The target was a DUF3219 domain-containing protein from Marinococcus, possibly a single domain of it.

Target sequence: MIYIDSRAFQEETLRRYDRTEEGKQLVEFTFLVTHEEYHDVTVLLYENDFNVQVGESEPFQAEILQYSTDTVNLYEPGSRSRYTLALIEKLTEEPQLFG

Starting nanobody, numbered sequentially along the chain: QVQLVESGGGLVQPGGSLRLSCAASGSDFSFYARGWYRQAPGKQRELVAHIDNGGYPYYADSVKGRFTISRDNAKNTVYLQMNSLKPEDTAVYYCNEMPPFHGGYTVRVRPGFISWGQGTQVTVSS

Predicted starting complex, target first:
């Protein structure tokens, strides 16, 4: 179970969960998005600034490194699309104002 | 380079209407999802409306039924029609563009993943 801002995602495949050479946490996983979930997931992911928790591990702040979807038309009722999502830790040592 | 230019803001009385425009240049207009966000003084920026690259709109609950997002591909322009305006709609309105989360694309996120306009002020006051 992977949590993005407290929304639970059941991963199909945890493809990666380790640190980059720069020491940033990285998680890459696949999951299914249904027709009914499409808008809520899309709006969540566009925030691109997340609290991410992998299982019971220490949470970290992250942004999207890369994503892909399959070609399924999610506007069709009953459809499901496979998303691949790579999230990378945001290090907060920089003095920035959000927004 | 992407440029987004908002226009159509102004001062309007409660119950009035405004139409915001966001002209885009320097990008493939039809590829990107597009949104309108707003920020009132002392508040966080919030989503108002979003339209994906397939043309499906989404609205925040606070504006549903009053606001309509649309686009004109011939003019590379996105619109926000705002009807039945209320004082709580007072804010700076920003348009943006984002790669889609639909259609089989692989997107590597880099600086400028979300592009923002400079904003246009909407004031709803008697």
């Amino acid at each position: 179970m992977i949590y993005i801002d407290s929304r639970a995602f059941q991963e199909e495949t945890l493809r990666r969960y380790d640190r980059t050479e720069e020491g940033k946490q990285l998680v890459e996983f696949t999951f299914l998005v249904t027709h009914e979930e499409y808008h809520d997931v899309t709006v969540l992911l566009y925030e691109n600034d997340f609290n991410v928790q992998v299982g019971e591990s220490e949470p970290f702040q992250a942004e999207i490194l890369q994503y892909s979807t399959d070609t399924v038309n999610l506007y069709e009722p009953g459809s499901r699309s496979r998303y691949t999502l790579a999230l990378i830790e945001k290090l907060t040592e920089e003095p920035q104002l959000f927004g | 380079q992407v440029q987004l230019v908002e226009s159509g803001g102004g001062l309007v009385q409660p119950g009035g209407s405004l139409r915001l425009s966001c002209a885009a240049s320097g990008s493939d207009f039809s590829f990107y999802a597009r949104g309108w966000y707003r920020q009132a003084p002392g508040k966080q920026r919030e989503l108002v409306a979003h339209i994906d690259n397939g043309g499906y709109p989404y609205y925040a609950d606070s504006v549903k039924g009053r606001f309509t997002i649309s686009r004109d591909n011939a003019k590379n322009t996105v619109y926000l029609q705002m009807n039945s305006l209320k004082p709580e709609d007072t804010a700076v309105y920003y348009c943006n563009e984002m790669p889609p989360f639909h259609g089989g694309y692989t997107v590597r996120v880099r600086p400028g993943f979300i592009s923002w306009g400079q904003g246009t002020q909407v004031t709803v006051s008697s």

All structures and outcomes were computed rather than measured, with each effect inferred by comparing the scores of predicted interfaces.

The first design made the edit Y105V in the binder's CDR3, which was predicted to be tolerated. Y105 had bound target T69 only through its backbone. Valine kept that bond, added another and packed against target Y67, while a few neighboring contacts lapsed. The tyrosine ring seemed dispensable, but the starting design remained the current lead.

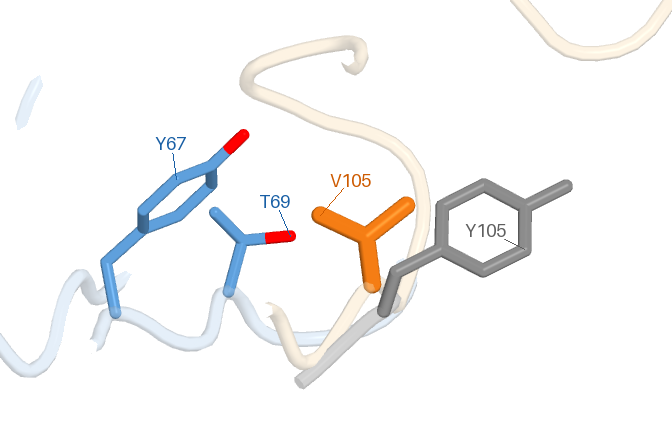
Y105V beside target Y67 and T69, with the old side chain gray, the new one orange and target residues blue. Each close-up shows one of several predicted models, with close polar atoms joined by dashes; some don't hold up in repeat predictions, and the text doesn't count them.

G54A and Y56S, both in CDR2, were together inferior by the score and were dropped. Alanine turned a glancing contact with target Y75 into packing, and serine stayed against Y75 while hydrogen bonding to target H39. These gains may not have repaid the loss of an aromatic ring, though neither edit was tested alone.

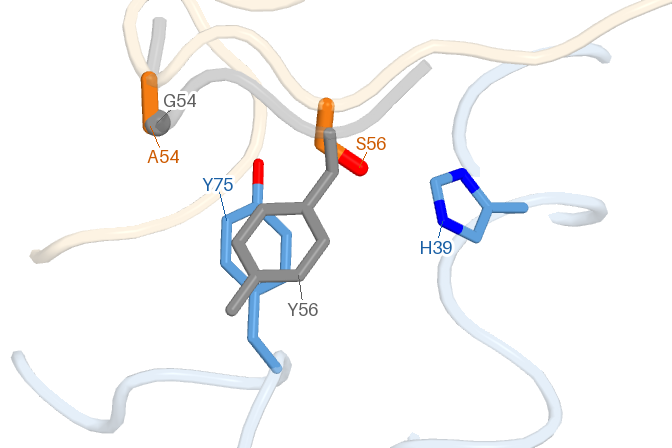
G54A and Y56S near target H39 and Y75.

Pairing G104F with F113I in CDR3 reduced predicted binding. G104 had made backbone hydrogen bonds to target T69 and D70, which phenylalanine exchanged for packing on target T71. Isoleucine lost the contact F113 had made with target Y67. Either loss could have mattered, and neither edit was kept.

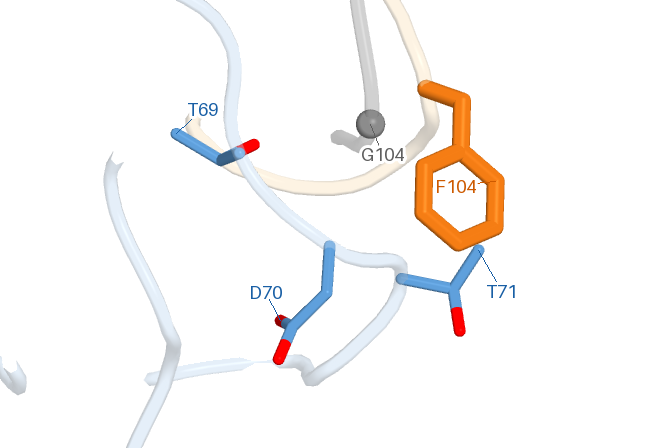
G104F beside target T69, D70 and T71.

A design with the CDR3 edits M98G and T106V was expected to be a weaker binder than the current lead. Valine lay against target Q66 and S68 as threonine had, but glycine gave up nearly all of methionine's packing on target Y46. Binder V109 and F113 also left target Y67. Poorer coverage of these tyrosines was a plausible cause.

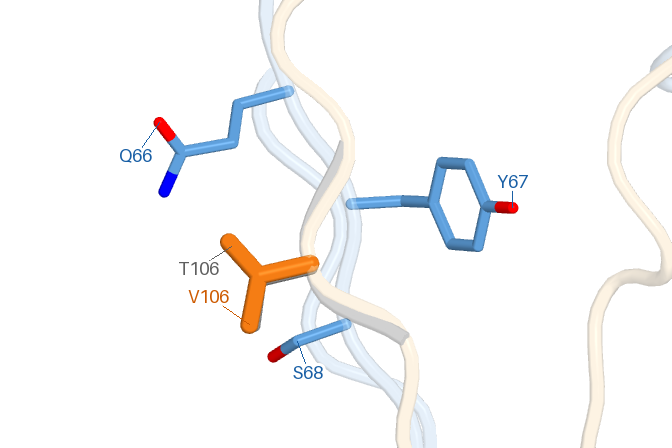
T106V beside target Q66, Y67 and S68.

P99Q, in CDR3, was predicted to be damaging. The proline backbone had hydrogen bonded to target Y46 and Y67, and glutamine kept only the first bond. Contacts at binder H102 and Y105 also disappeared, suggesting that the rigid proline helped shape the loop beyond it.

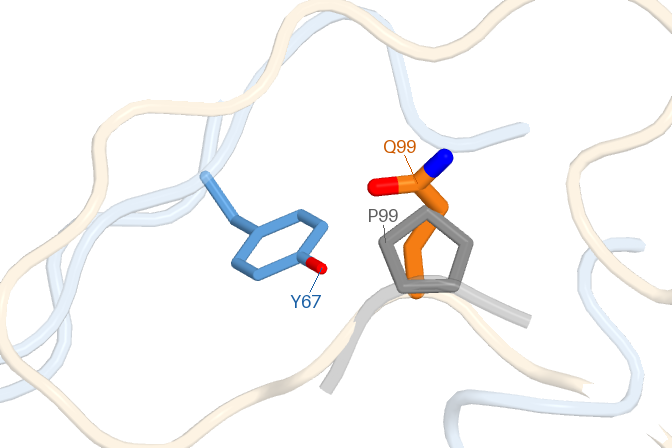
P99Q next to target Y67.

H102G, further along CDR3, improved predicted binding and became the current lead. Histidine had packed against target Y38 and Y75 and bonded to the backbone of target L74. Glycine instead made a backbone hydrogen bond to target T69, and binder Y56 gained contact with Y38. Several other bonds were lost, so the contacts did not readily explain the gain; histidine may have fitted this site awkwardly.

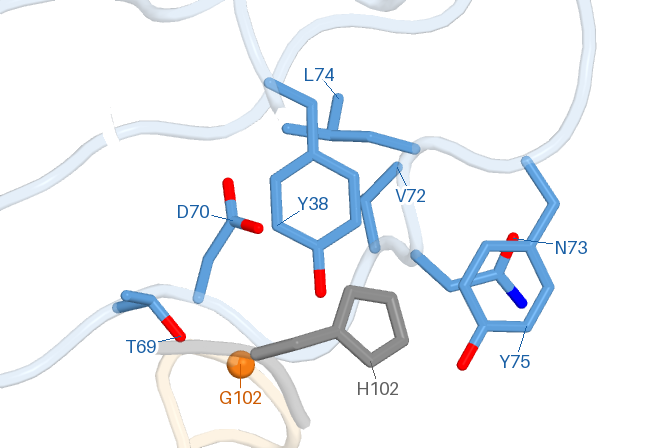
H102G among target Y38, T69, D70 and V72 to Y75.

Y56W, in CDR2, was predicted to be advantageous and was carried forward. Tyrosine had rested on target Y38 and Y75. Tryptophan kept both, reached target H35, H39 and L74, and hydrogen bonded to H39. Its larger ring system probably suited this broad, largely aromatic patch between a helix and a loop, even though binder D52 lost its hold on Y75.

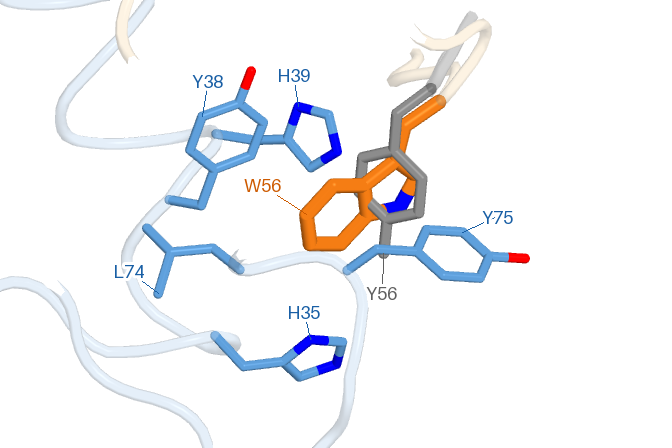
Y56W among target H35, Y38, H39, L74 and Y75.

With M98P in CDR3, predicted binding was greatly reduced. Methionine had packed against target Y46, but the variant could not be placed reliably on the target, so its contacts were unknown. Proline restricts the backbone and lacks an amide hydrogen, and it may have distorted the base of the loop.

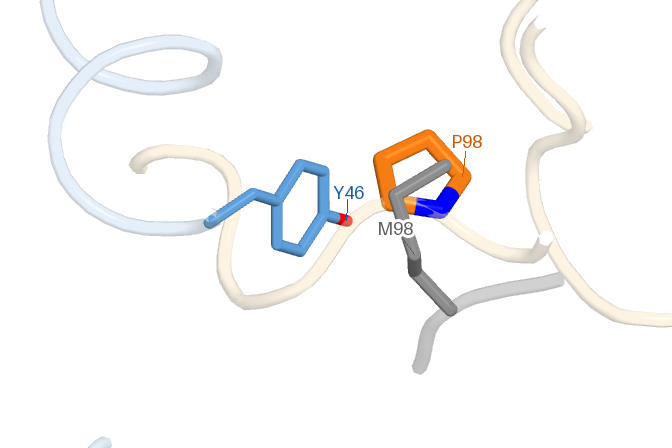
M98P near target Y46, with the variant overlaid on the earlier design's pose.

Y58F in CDR2, combined with G104W in CDR3, was far inferior by the score. Phenylalanine preserved tyrosine's packing on target H39 and V43. Tryptophan lost glycine's backbone bond to target D70 and only grazed T69 to T71. Bulk at 104 was the likelier culprit, although the pairing left this unproven.

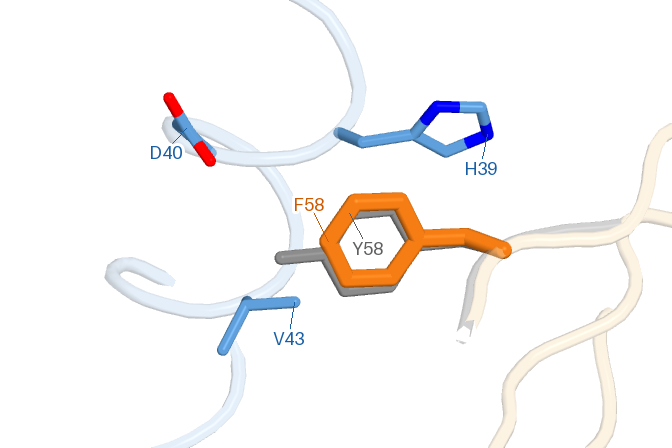
Y58F beside target H39, D40 and V43.

The CDR3 edit R108W was expected to give a weaker binder. Arginine had only brushed the target strand at L65 and Q66, whereas tryptophan packed against both. The contacts did not explain the decline, which showed that more packing need not mean a better design.

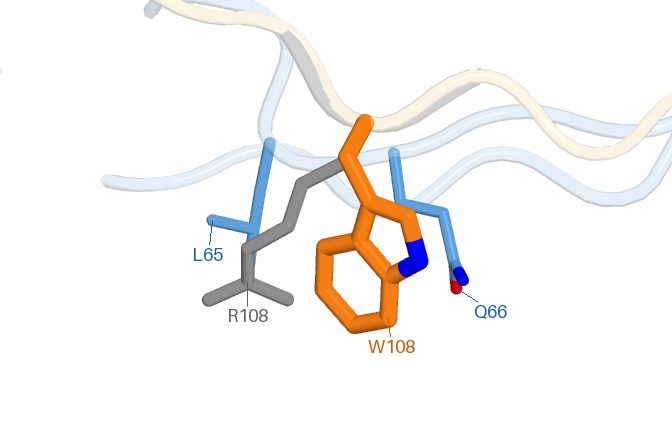
R108W beside target L65 and Q66.

P99L was predicted to be severely damaging. Like glutamine at this CDR3 position, leucine kept the backbone bond to target Y46 and lost the one to target Y67, though it did pack on Y67. Binder V109 lost its packing on target L65. With both a polar and a hydrophobic replacement faring worse, proline's backbone constraint seemed to be what counted.

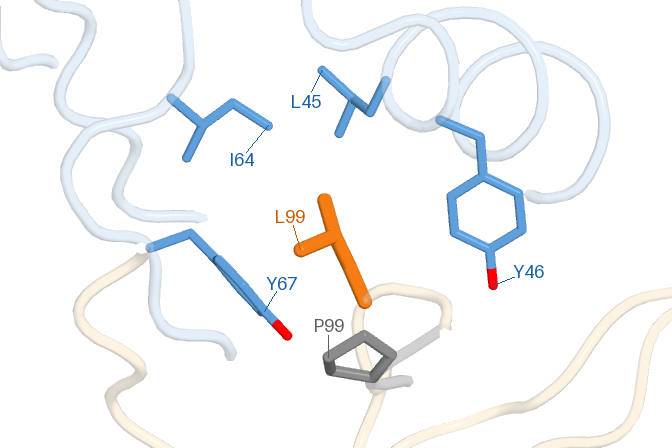
P99L among target L45, Y46, I64 and Y67.

The adjacent CDR3 edits F101T and G102M were jointly superior by the score and entered the current lead. Threonine gave up phenylalanine's packing on target L45 and Y83 but stayed against T42, Y46 and Y67, and it hydrogen bonded to T42 and, through its backbone, to Y83. Methionine replaced glycine's bond to target T69 with packing on Y38, N73, L74 and Y75. Binder G103 and Y105 took up bonds to T69. This comparison alone could not divide the credit.

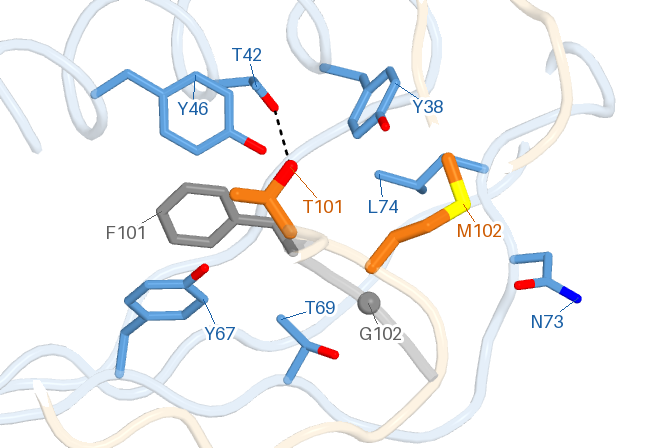
F101T and G102M among target Y38, T42, Y46, Y67, T69, N73 and L74.

Reverting W56Y in CDR2 and M102G in CDR3 sharply reduced predicted binding. Tyrosine touched only target Y75, and glycine hardly reached the target at all. Both sets of contacts with target Y38 and L74 were thus removed at once, and the current lead stood.

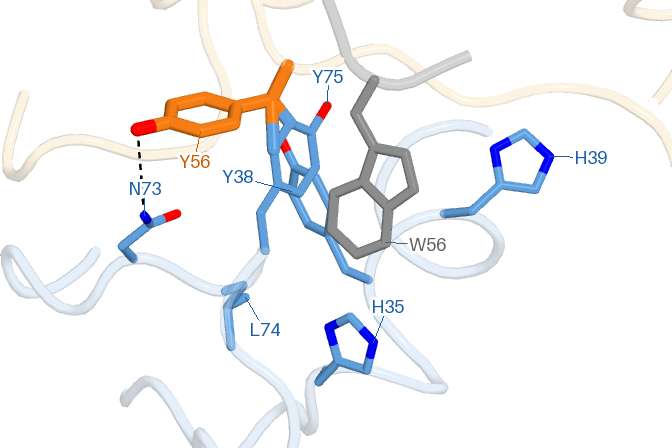
W56Y near target H35, Y38, H39 and N73 to Y75.

M102G alone was also far inferior by the score. Packing on target Y38 and N73 to Y75 vanished, along with backbone bonds from binder T101 to target Y83 and binder G103 to target T69. This isolated methionine as important alongside T101. Since glycine had earlier beaten histidine, filling the site was apparently not enough: a flexible, hydrophobic side chain seemed to fit where a polar ring had not.

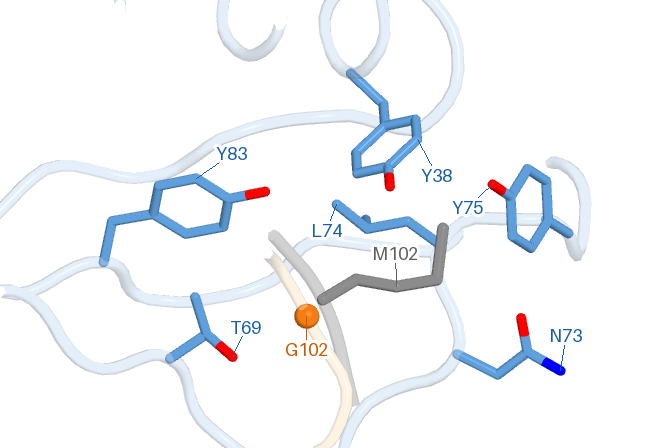
M102G among target Y38, T69, N73 to Y75 and Y83.

T101H with Y105L, both in CDR3, was expected to make a much weaker binder. Threonine had sat among target T42, Y46 and Y67, and Y105 had bonded to the backbone of target T69. No dependable binding arrangement emerged for the variant, so neither edit could be singled out.

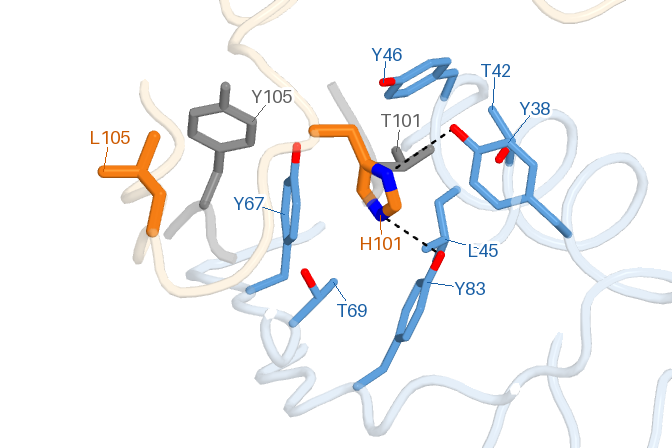
T101H and Y105L with target Y38, T42, L45, Y46, Y67, T69 and Y83.

G103D, in CDR3, reduced predicted binding. Aspartate traded glycine's backbone hydrogen bond to target T69 for packing on target N73. The loop may have needed glycine's freedom to turn here, and a negative charge near target D70 may also have been unfavorable.

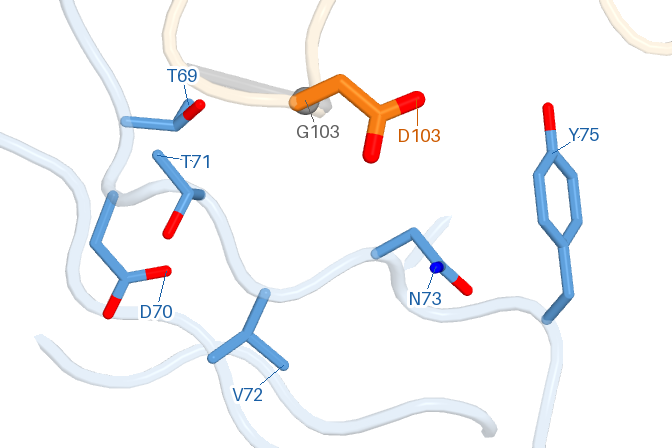
G103D near target T69 to N73 and Y75.

F113Y, late in CDR3, left predicted binding essentially unchanged and was not adopted. Phenylalanine had packed on target N48 and Y67, whereas tyrosine hydrogen bonded to the backbone of target L45, presumably through its added hydroxyl. The exchange appeared to be roughly even.

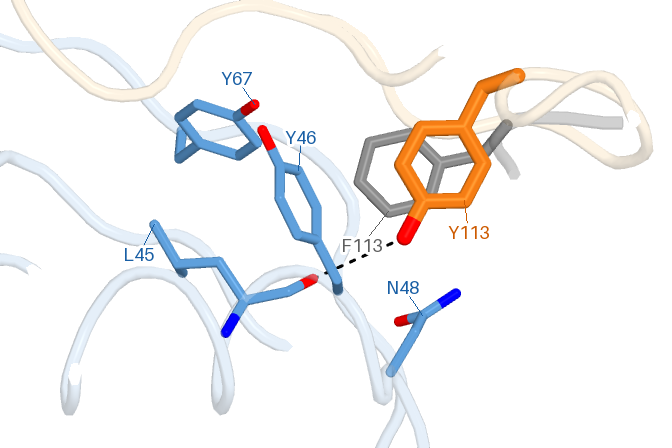
F113Y among target L45, Y46, N48 and Y67.

R34H in CDR1, together with Y105V in CDR3, was predicted to be advantageous and became the current lead. Neither residue at 34 made lasting contact with the target. Valine again added a backbone bond to target T69, while binder T101 gained a hydrogen bond to target Y38 and binder D52 packed on target Y75. Y105V had been neutral in the starting design, so the gain could have come from an indirect effect of H34, from valine's new context, or from both.

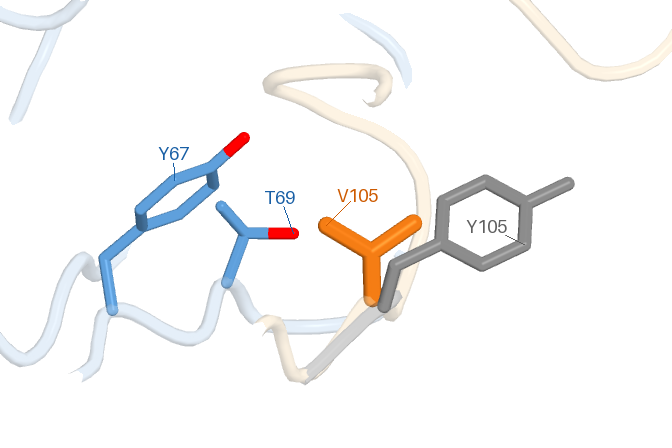
Y105V beside target Y67 and T69.

Combining M98F and G104L in CDR3 was inferior by the score, and both were discarded. Phenylalanine packed on target Y46 as methionine had. Leucine retained glycine's backbone bonds to target T69 and D70 and added packing on D70 and T71. The contacts offered no clear reason for the decline, although strain from either substitution was possible.

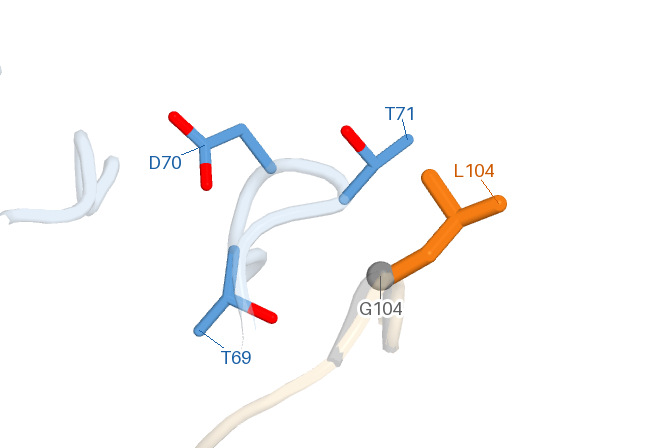
G104L beside target T69, D70 and T71.

The best design overall carried R34H, Y56W, F101T, H102M and Y105V. It was far superior to the starting nanobody by the score, and its interface was predicted with confidence.

Final sequence: QVQLVESGGGLVQPGGSLRLSCAASGSDFSFYAHGWYRQAPGKQRELVAHIDNGGWPYYADSVKGRFTISRDNAKNTVYLQMNSLKPEDTAVYYCNEMPPTMGGVTVRVRPGFISWGQGTQVTVSS

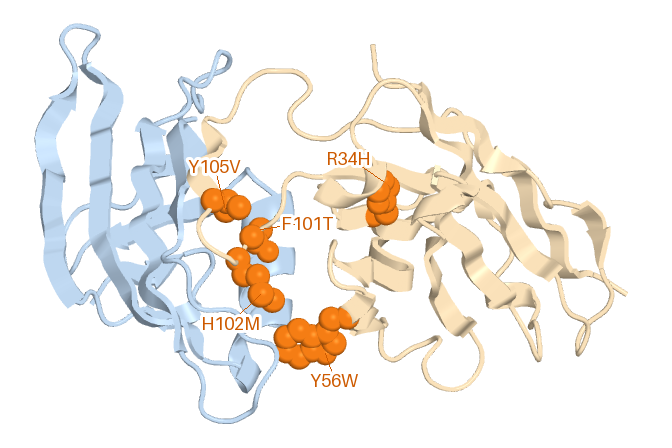
The final complex, with the target pale blue, the binder pale orange and side chains that differ from the start as orange spheres.

Against this target, the predictions favored covering the patch around target Y38, L74 and Y75 from two sides, with a large aromatic at binder position 56 and a flexible hydrophobic residue at 102. W56 and M102 had the clearest support from single edits, and binder D52 added hydrogen bonds to both tyrosines. Along the target helix, binder Y58 covered H39 and V43, M98 covered Y46, and the small hydroxyl side chain of T101 bonded to Y38 and T42, though its separate benefit was never shown.

The predictions also favored preserving the CDR3 backbone, which followed target L65 to D70 with hydrogen bonds from binder G103, G104, V105, V107 and V109. That meant proline at 99 and glycine at 103, and probably glycine at 104, where every larger residue came in a losing pair of edits. Tyrosine or valine suited 105, and phenylalanine or tyrosine suited 113. The predictions argued against proline at 98, aspartate at 103, tryptophan at 108 and stripping the side chain from M102, and they did not reward added bulk merely for touching more of the target.